Mutational analysis of a minibinder against a putative pre-16S rRNA nuclease

The target was a putative pre-16S rRNA nuclease from a Xanthomonadales bacterium.

Target sequence: MLNLTFIGIDFGLANTGVAVGQTITSTASALKTIHNQGKFNWEELDKIIQQWQPNAIVIGNPLTESGEEQETTRQVANFAKKVTSRYQLPVHLVDERFSSMLAQKEFAEARKSGNAKRKHAENLDSHAAKIILQRWLDSL

Starting minibinder sequence: MITKLEAFEVANEFRKEVKEKKDKGVELLMMVFDDEPYSLHVIIRKNGKEKSLELDLDDKSVKTVEEFRKKLREFIK

All structures and binding outcomes described here were computed, and none was tested by experiment.

Design 1 introduced p.Val32Met into the binder's first strand, where valine had packed against Ala80 and Leu93 of the target. Binding-wise, the variant was predicted to be severely impaired relative to its parent, the starting sequence. No reliable complex emerged, suggesting that methionine was too long for a site suited to compact, strand-favoring valine.

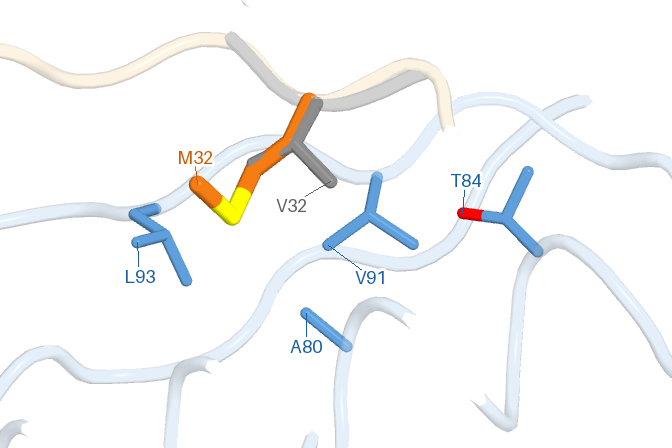
Close-up of p.Val32Met near target Ala80, Thr84, Val91 and Leu93, with the old side chain gray, the new one orange and target residues blue. The close-ups each come from a single predicted structure, whose polar contacts are dashed; the text counts only contacts that most of the models share.

Design 2 combined p.Leu5Asp/p.Leu28Glu. Leu5, in the binder's first helix, had touched target Met1, while Leu28, in the first strand, had packed on target Thr84 and formed a backbone hydrogen bond to Gln88. The pair was notable for greatly weakening predicted binding. Its placement was uncertain; either new charge may have been costly to bury.

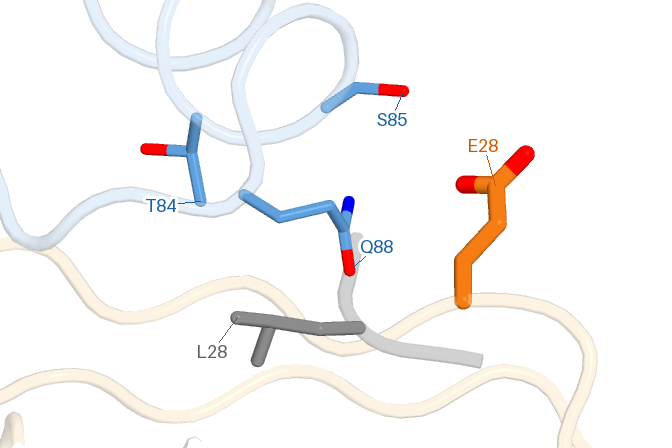
The p.Leu28Glu mutation, overlaid on the parent's pose, with target Thr84, Ser85 and Gln88.

Design 3 carried p.Met31Ile. This strand methionine had packed on target Pro90 and made backbone hydrogen bonds to Thr84 and Val91. Introducing isoleucine lowered predicted binding sharply. The binder could not be confidently docked, perhaps because methionine's flexible shape mattered beyond its hydrophobicity.

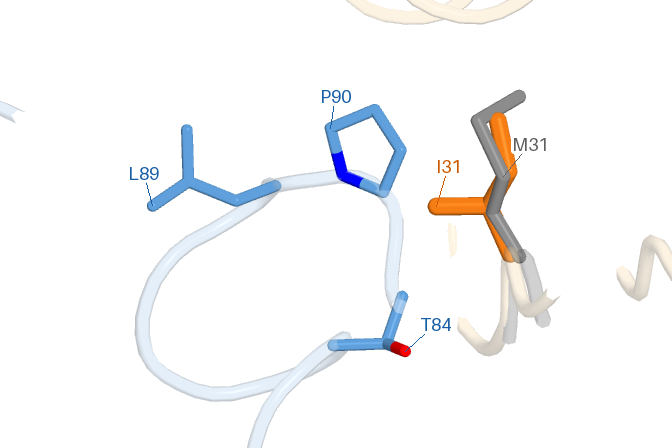
The p.Met31Ile mutation, overlaid on the parent's pose, with target Thr84, Leu89 and Pro90.

Design 4 tested p.Asp34Tyr at the end of the strand, where aspartate had only grazed target Asn61 and Leu93. In predicted binding, the variant was essentially unchanged. The ring packed on target Leu93, apparently without net benefit, and the parent was retained.

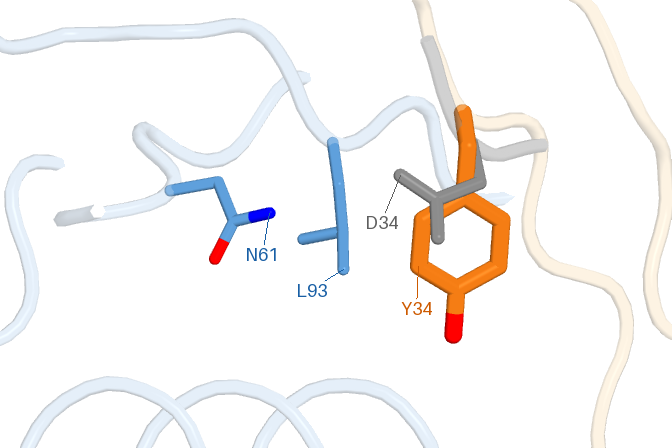
The p.Asp34Tyr mutation beside target Asn61 and Leu93.

Design 5 reversed a charge with p.Glu36Arg, at a loop position that had lacked any persistent target contact. The mutation was of interest because it improved predicted binding, and the design became the parent. Arginine packed on target Leu63 but also approached the like-charged Arg97. Its reach may have outweighed that repulsion, and a salt bridge to target Asp95 in later models suggested a further benefit.

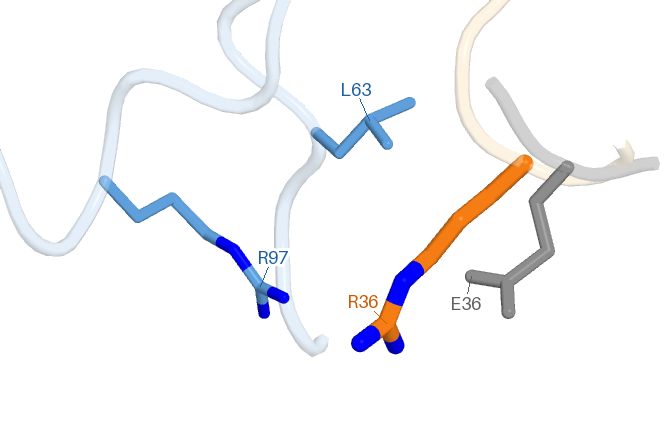
The p.Glu36Arg mutation near target Leu63 and Arg97.

Design 6 shortened a strand residue with p.Met30Ser; the methionine had lain against target Lys81. Introducing serine greatly reduced predicted binding. No dependable binding mode remained, plausibly because serine could not replace the nonpolar packing along the target helix.

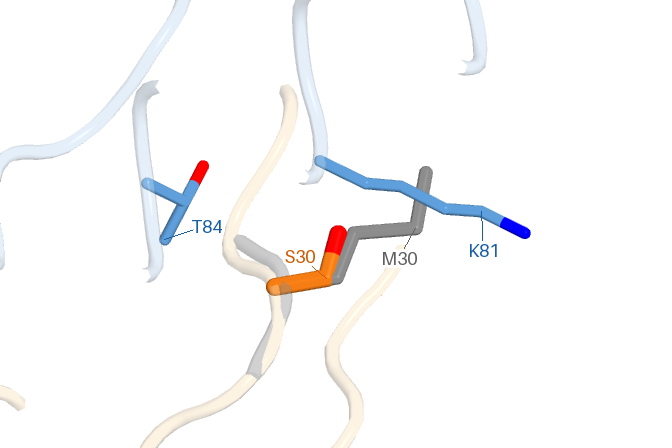
The p.Met30Ser mutation near target Lys81 and Thr84.

Design 7 paired p.Phe8Ala/p.Asp35Glu. In the parent, helical Phe8 had packed on target Leu4, Asn55 and Ala56, while loop residue Asp35 had packed on target Val94 and hydrogen-bonded to the Asp95 backbone. Predicted binding was greatly improved, and both mutations were carried forward. Ala8 touched target Phe6, Glu35 preserved the aspartate's contacts, and binder Asn12 gained packing and a hydrogen bond with target Asn55. Removing the ring may have let the helix settle closer, although neither mutation was tested alone.

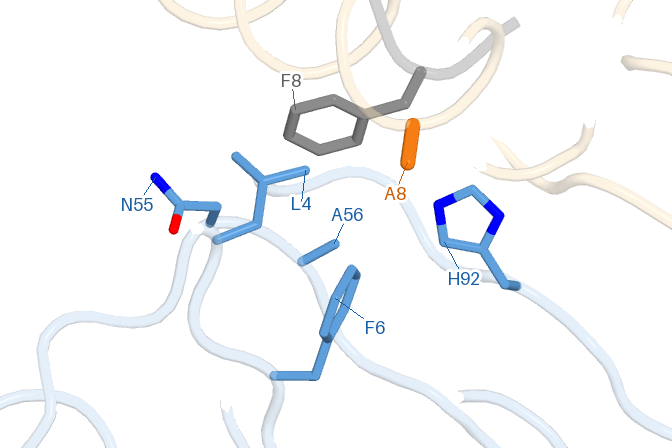
The p.Phe8Ala mutation among target Leu4, Phe6, Asn55, Ala56 and His92.

Design 8 applied p.Asp34Leu to the aspartate lying at the fringe of target Asn61 and Leu93. This mutation merited attention because it impaired predicted binding. Leucine packed on target Leu93, as tyrosine had, but binder Ala8 lost target Phe6. The local contacts did not explain why leucine fared worse.

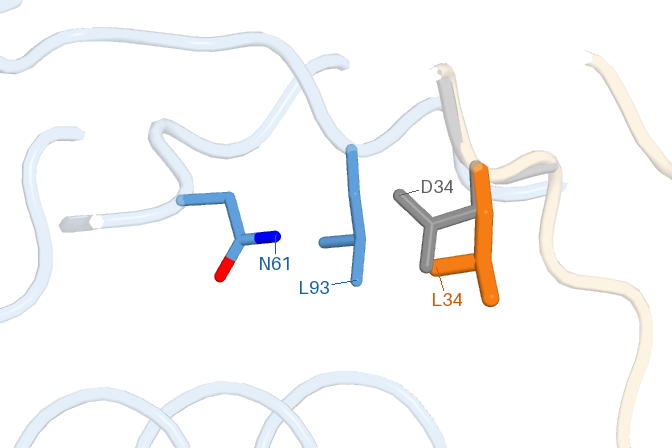
The p.Asp34Leu mutation beside target Asn61 and Leu93.

Design 9 carried p.Asn12Val, replacing the helical asparagine that had packed against and hydrogen-bonded to target Asn55. Introducing valine lowered predicted binding considerably. Packing on Asn55 persisted without the hydrogen bond. Binder Glu9 gained target Leu2, binder Arg15 exchanged target Pro90 for Gln88, and binder Ala8 lost target Phe6. Loss of the amide probably allowed the helix to shift.

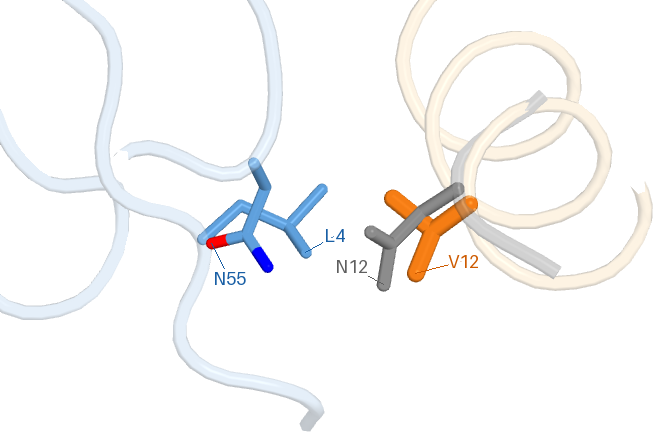
The p.Asn12Val mutation near target Leu4 and Asn55.

Design 10 made p.Met30Lys at the methionine that had packed on target Lys81. With respect to binding, the variant was computed to be far poorer. It had no credible docked arrangement. Taken with the serine result, this suggested that length could not substitute for hydrophobicity, and repulsion from Lys81 may have added to the cost.

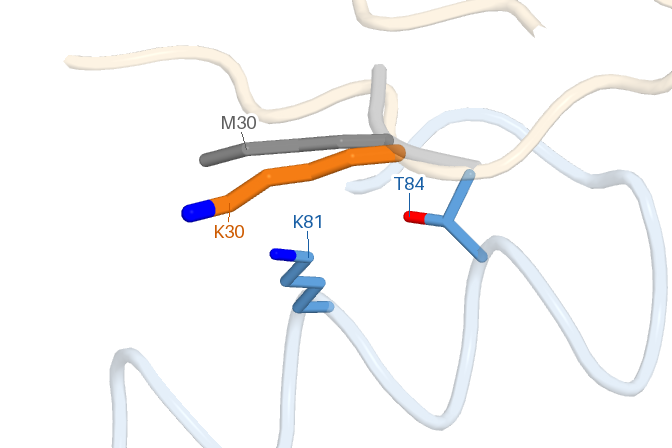
The p.Met30Lys mutation, overlaid on the parent's pose, with target Lys81 and Thr84.

Design 11 combined p.Lys4Tyr/p.Met31Leu. Lys4, early in the binder helix, had brushed target Trp136, Ser139 and Leu140, and Met31 had packed on target Pro90 and paired with the Val91 backbone. The combination was noteworthy for a large fall in predicted binding. The complex was unresolved, and although leucine may have fitted as poorly as isoleucine, the tyrosine could equally have been responsible.

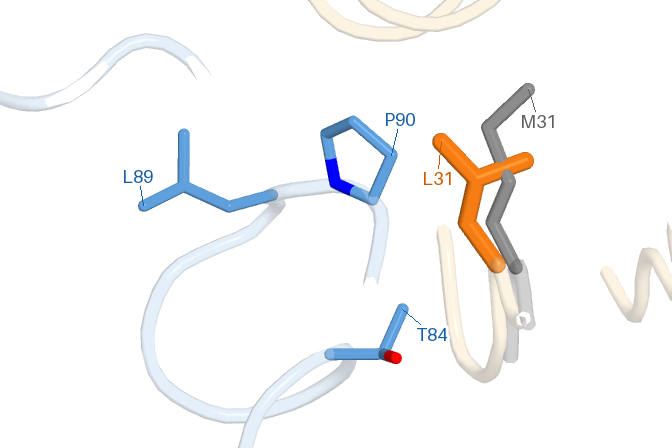
The p.Met31Leu mutation, overlaid on the parent's pose, with target Thr84, Leu89 and Pro90.

Design 12 changed that lysine alone, with p.Lys4Glu, beside target Trp136, Ser139 and Leu140. Introducing glutamate weakened predicted binding drastically. No trustworthy pose was obtained. The lysine's faint contacts hardly explained this, though an acid may have been unwelcome beside the target's aromatic tryptophan and C-terminus.

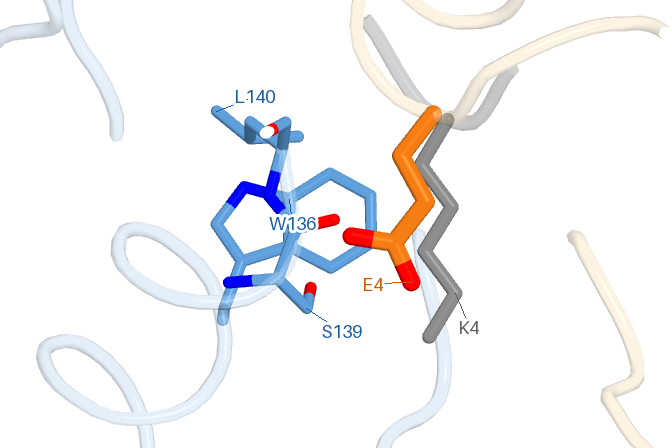
The p.Lys4Glu mutation, overlaid on the parent's pose, with target Trp136, Ser139 and Leu140.

Design 13 tested p.Arg15Gln in the helix, where arginine had rested on target Leu89 and Pro90. In binding terms, the variant was predicted to be heavily impaired. Glutamine retained only Pro90, and binder Ala8 lost target Phe6. Arginine's longer chain was probably needed to span both loop residues.

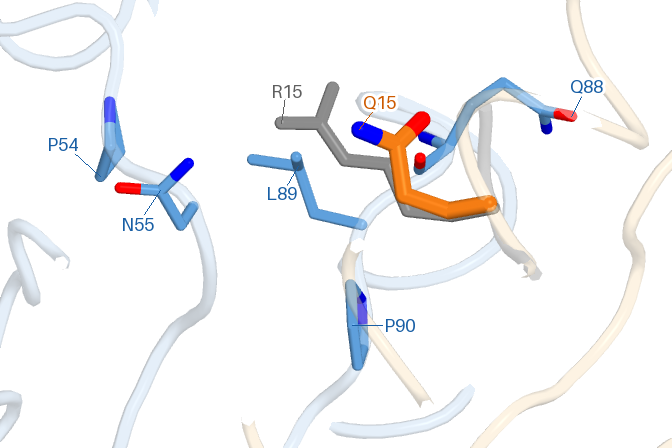
The p.Arg15Gln mutation near target Gln88, Leu89 and Pro90.

Design 14 enlarged two helical alanines with p.Ala8Leu/p.Ala11Asn; these had touched target Phe6 and Pro90, respectively. The pair was informative in that predicted binding dropped steeply. The binder had no well-defined position, consistent with crowding beneath the helix by either side chain or both.

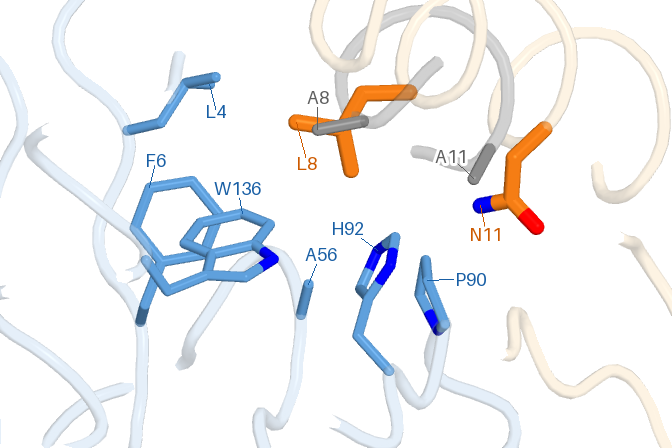
The p.Ala8Leu/p.Ala11Asn mutations near target Phe6, Pro90 and His92.

Design 15 combined p.Arg15Ala/p.Asp34Ser, replacing the arginine on target Leu89 and Pro90 and the aspartate marginally contacting target Asn61 and Leu93. Introducing both lowered predicted binding greatly. No convincing complex formed. Given the glutamine result, truncating Arg15 was the likelier cause, but the serine could not be excluded.

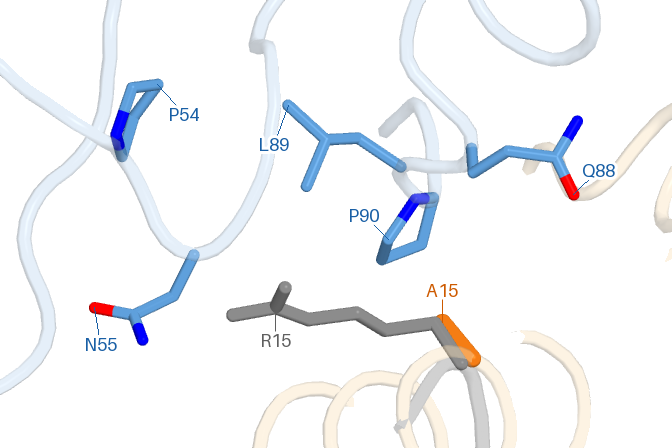
The p.Arg15Ala mutation, overlaid on the parent's pose, with target Gln88, Leu89 and Pro90.

Design 16 carried p.Leu28Gln. The strand leucine had packed on target Thr84 and Gln88, with a backbone hydrogen bond to the latter. Binding-wise, the variant was predicted to be improved, and it became the parent. Glutamine hydrogen-bonded to the side chain and backbone of target Ser85. Binder Leu29 now bonded to target Gln88 through its backbone, and binder Met30 packed on target Thr84 and Ser85. A neutral amide seemed to suit this polar helix end, without the charge of the earlier glutamate.

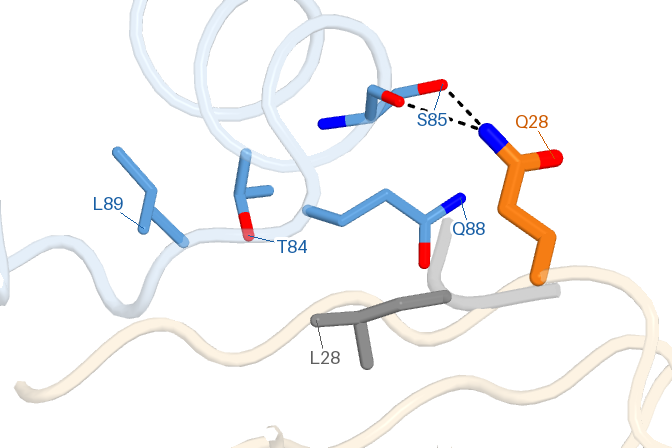
The p.Leu28Gln mutation near target Thr84, Ser85, Gln88 and Leu89.

Design 17 paired p.Ala8Met/p.Asn12Asp, at helical positions that had packed on target Phe6 and Asn55, respectively. The pair deserved note because it strongly impaired predicted binding. Met8 reached target Leu4 and Phe6, but Asp12 held no lasting contact. Binder Lys4 gained target Ser139 and Leu140, whereas binder Ala11 lost target Pro90 and binder Gln28 traded its bonds to target Ser85 for a backbone bond to Gln88. Added bulk, loss of the amide, or both may have displaced the binder.

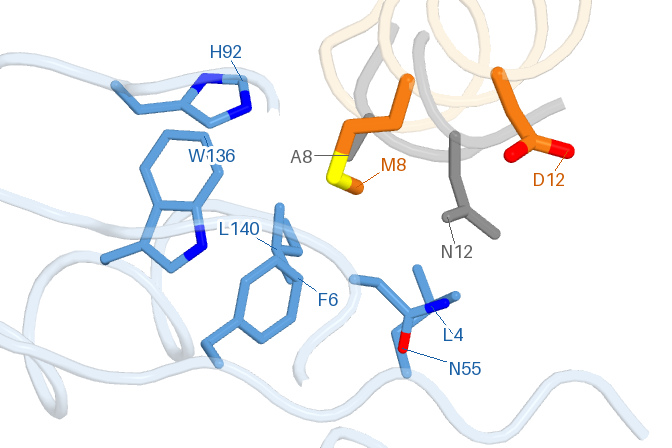
The p.Ala8Met/p.Asn12Asp mutations near target Leu4, Phe6 and Asn55.

Design 18 placed p.Met31Pro in the strand, where methionine had packed on target Pro90 and made backbone bonds to Thr84 and Val91. Introducing proline lowered predicted binding. The Pro90 and Val91 contacts survived, and binder Val32 gained target Val91, but the Thr84 bond disappeared, as did the salt bridge from binder Arg36 to target Asp95. Proline's missing backbone NH probably contributed; why it was less disruptive than isoleucine remained unclear.

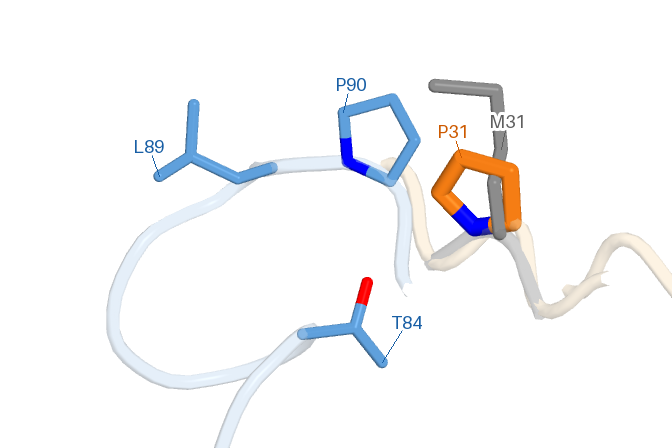
The p.Met31Pro mutation near target Thr84, Leu89 and Pro90.

Design 19 revisited p.Asp34Tyr in the current parent, whose aspartate still only skimmed target Asn61 and Leu93. Predicted binding was about the same, and the mutation was not adopted. Tyrosine again packed on target Leu93, and binder Asn12 gained target Leu4. Binder Gln28 moved from target Ser85 to Thr84 and Gln88, while binder Leu29 lost its Gln88 bond, suggesting that this polar edge had comparable alternative arrangements.

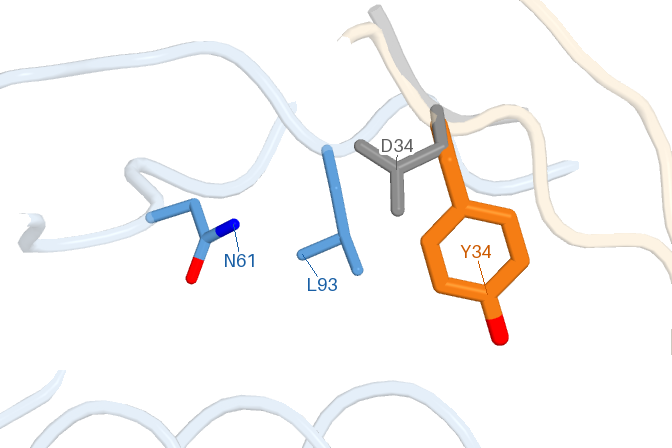
The p.Asp34Tyr mutation alongside target Asn61 and Leu93.

The best overall was design 16, carrying p.Phe8Ala/p.Leu28Gln/p.Asp35Glu/p.Glu36Arg. Its interface was confidently modelled, and its predicted binding far exceeded that of the starting minibinder.

Final sequence: MITKLEAAEVANEFRKEVKEKKDKGVEQLMMVFDERPYSLHVIIRKNGKEKSLELDLDDKSVKTVEEFRKKLREFIK

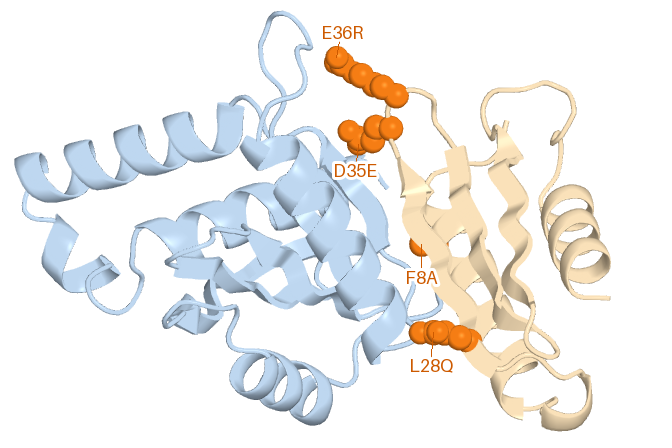
The whole final complex, with the target pale blue, the binder pale orange and side chains differing from the start as orange spheres.

Overall, the predictions favored a binder strand whose backbone, at positions 31 and 33, paired with target Val91 and Leu93. Along it, they favored binder Met30 against the target helix at Thr84 and Ser85, Met31 on target Pro90 and compact Val32 on target Leu93, with Phe33 retained, untested, on target His92. The flanks preferred polar residues: neutral Gln28 near target Ser85, and Arg36 near target Asp95, next to Glu35 on target Val94. On the binder helix, the favored pattern was alanine at positions 8 and 11 over target Phe6 and Pro90, the amide of Asn12 at target Asn55, long Arg15 across target Leu89 and Pro90, and Lys4 beside target Trp136.

The predictions disfavored polar or charged residues at binder position 30, reshaping positions 31 and 32, shortening Arg15, replacing Asn12 and placing an acid at position 4. Bulk at positions 8 and 11 and an acid at 5 or 28 also appeared unfavorable, though only in paired mutations. Extra hydrophobic packing from position 34 offered no predicted gain.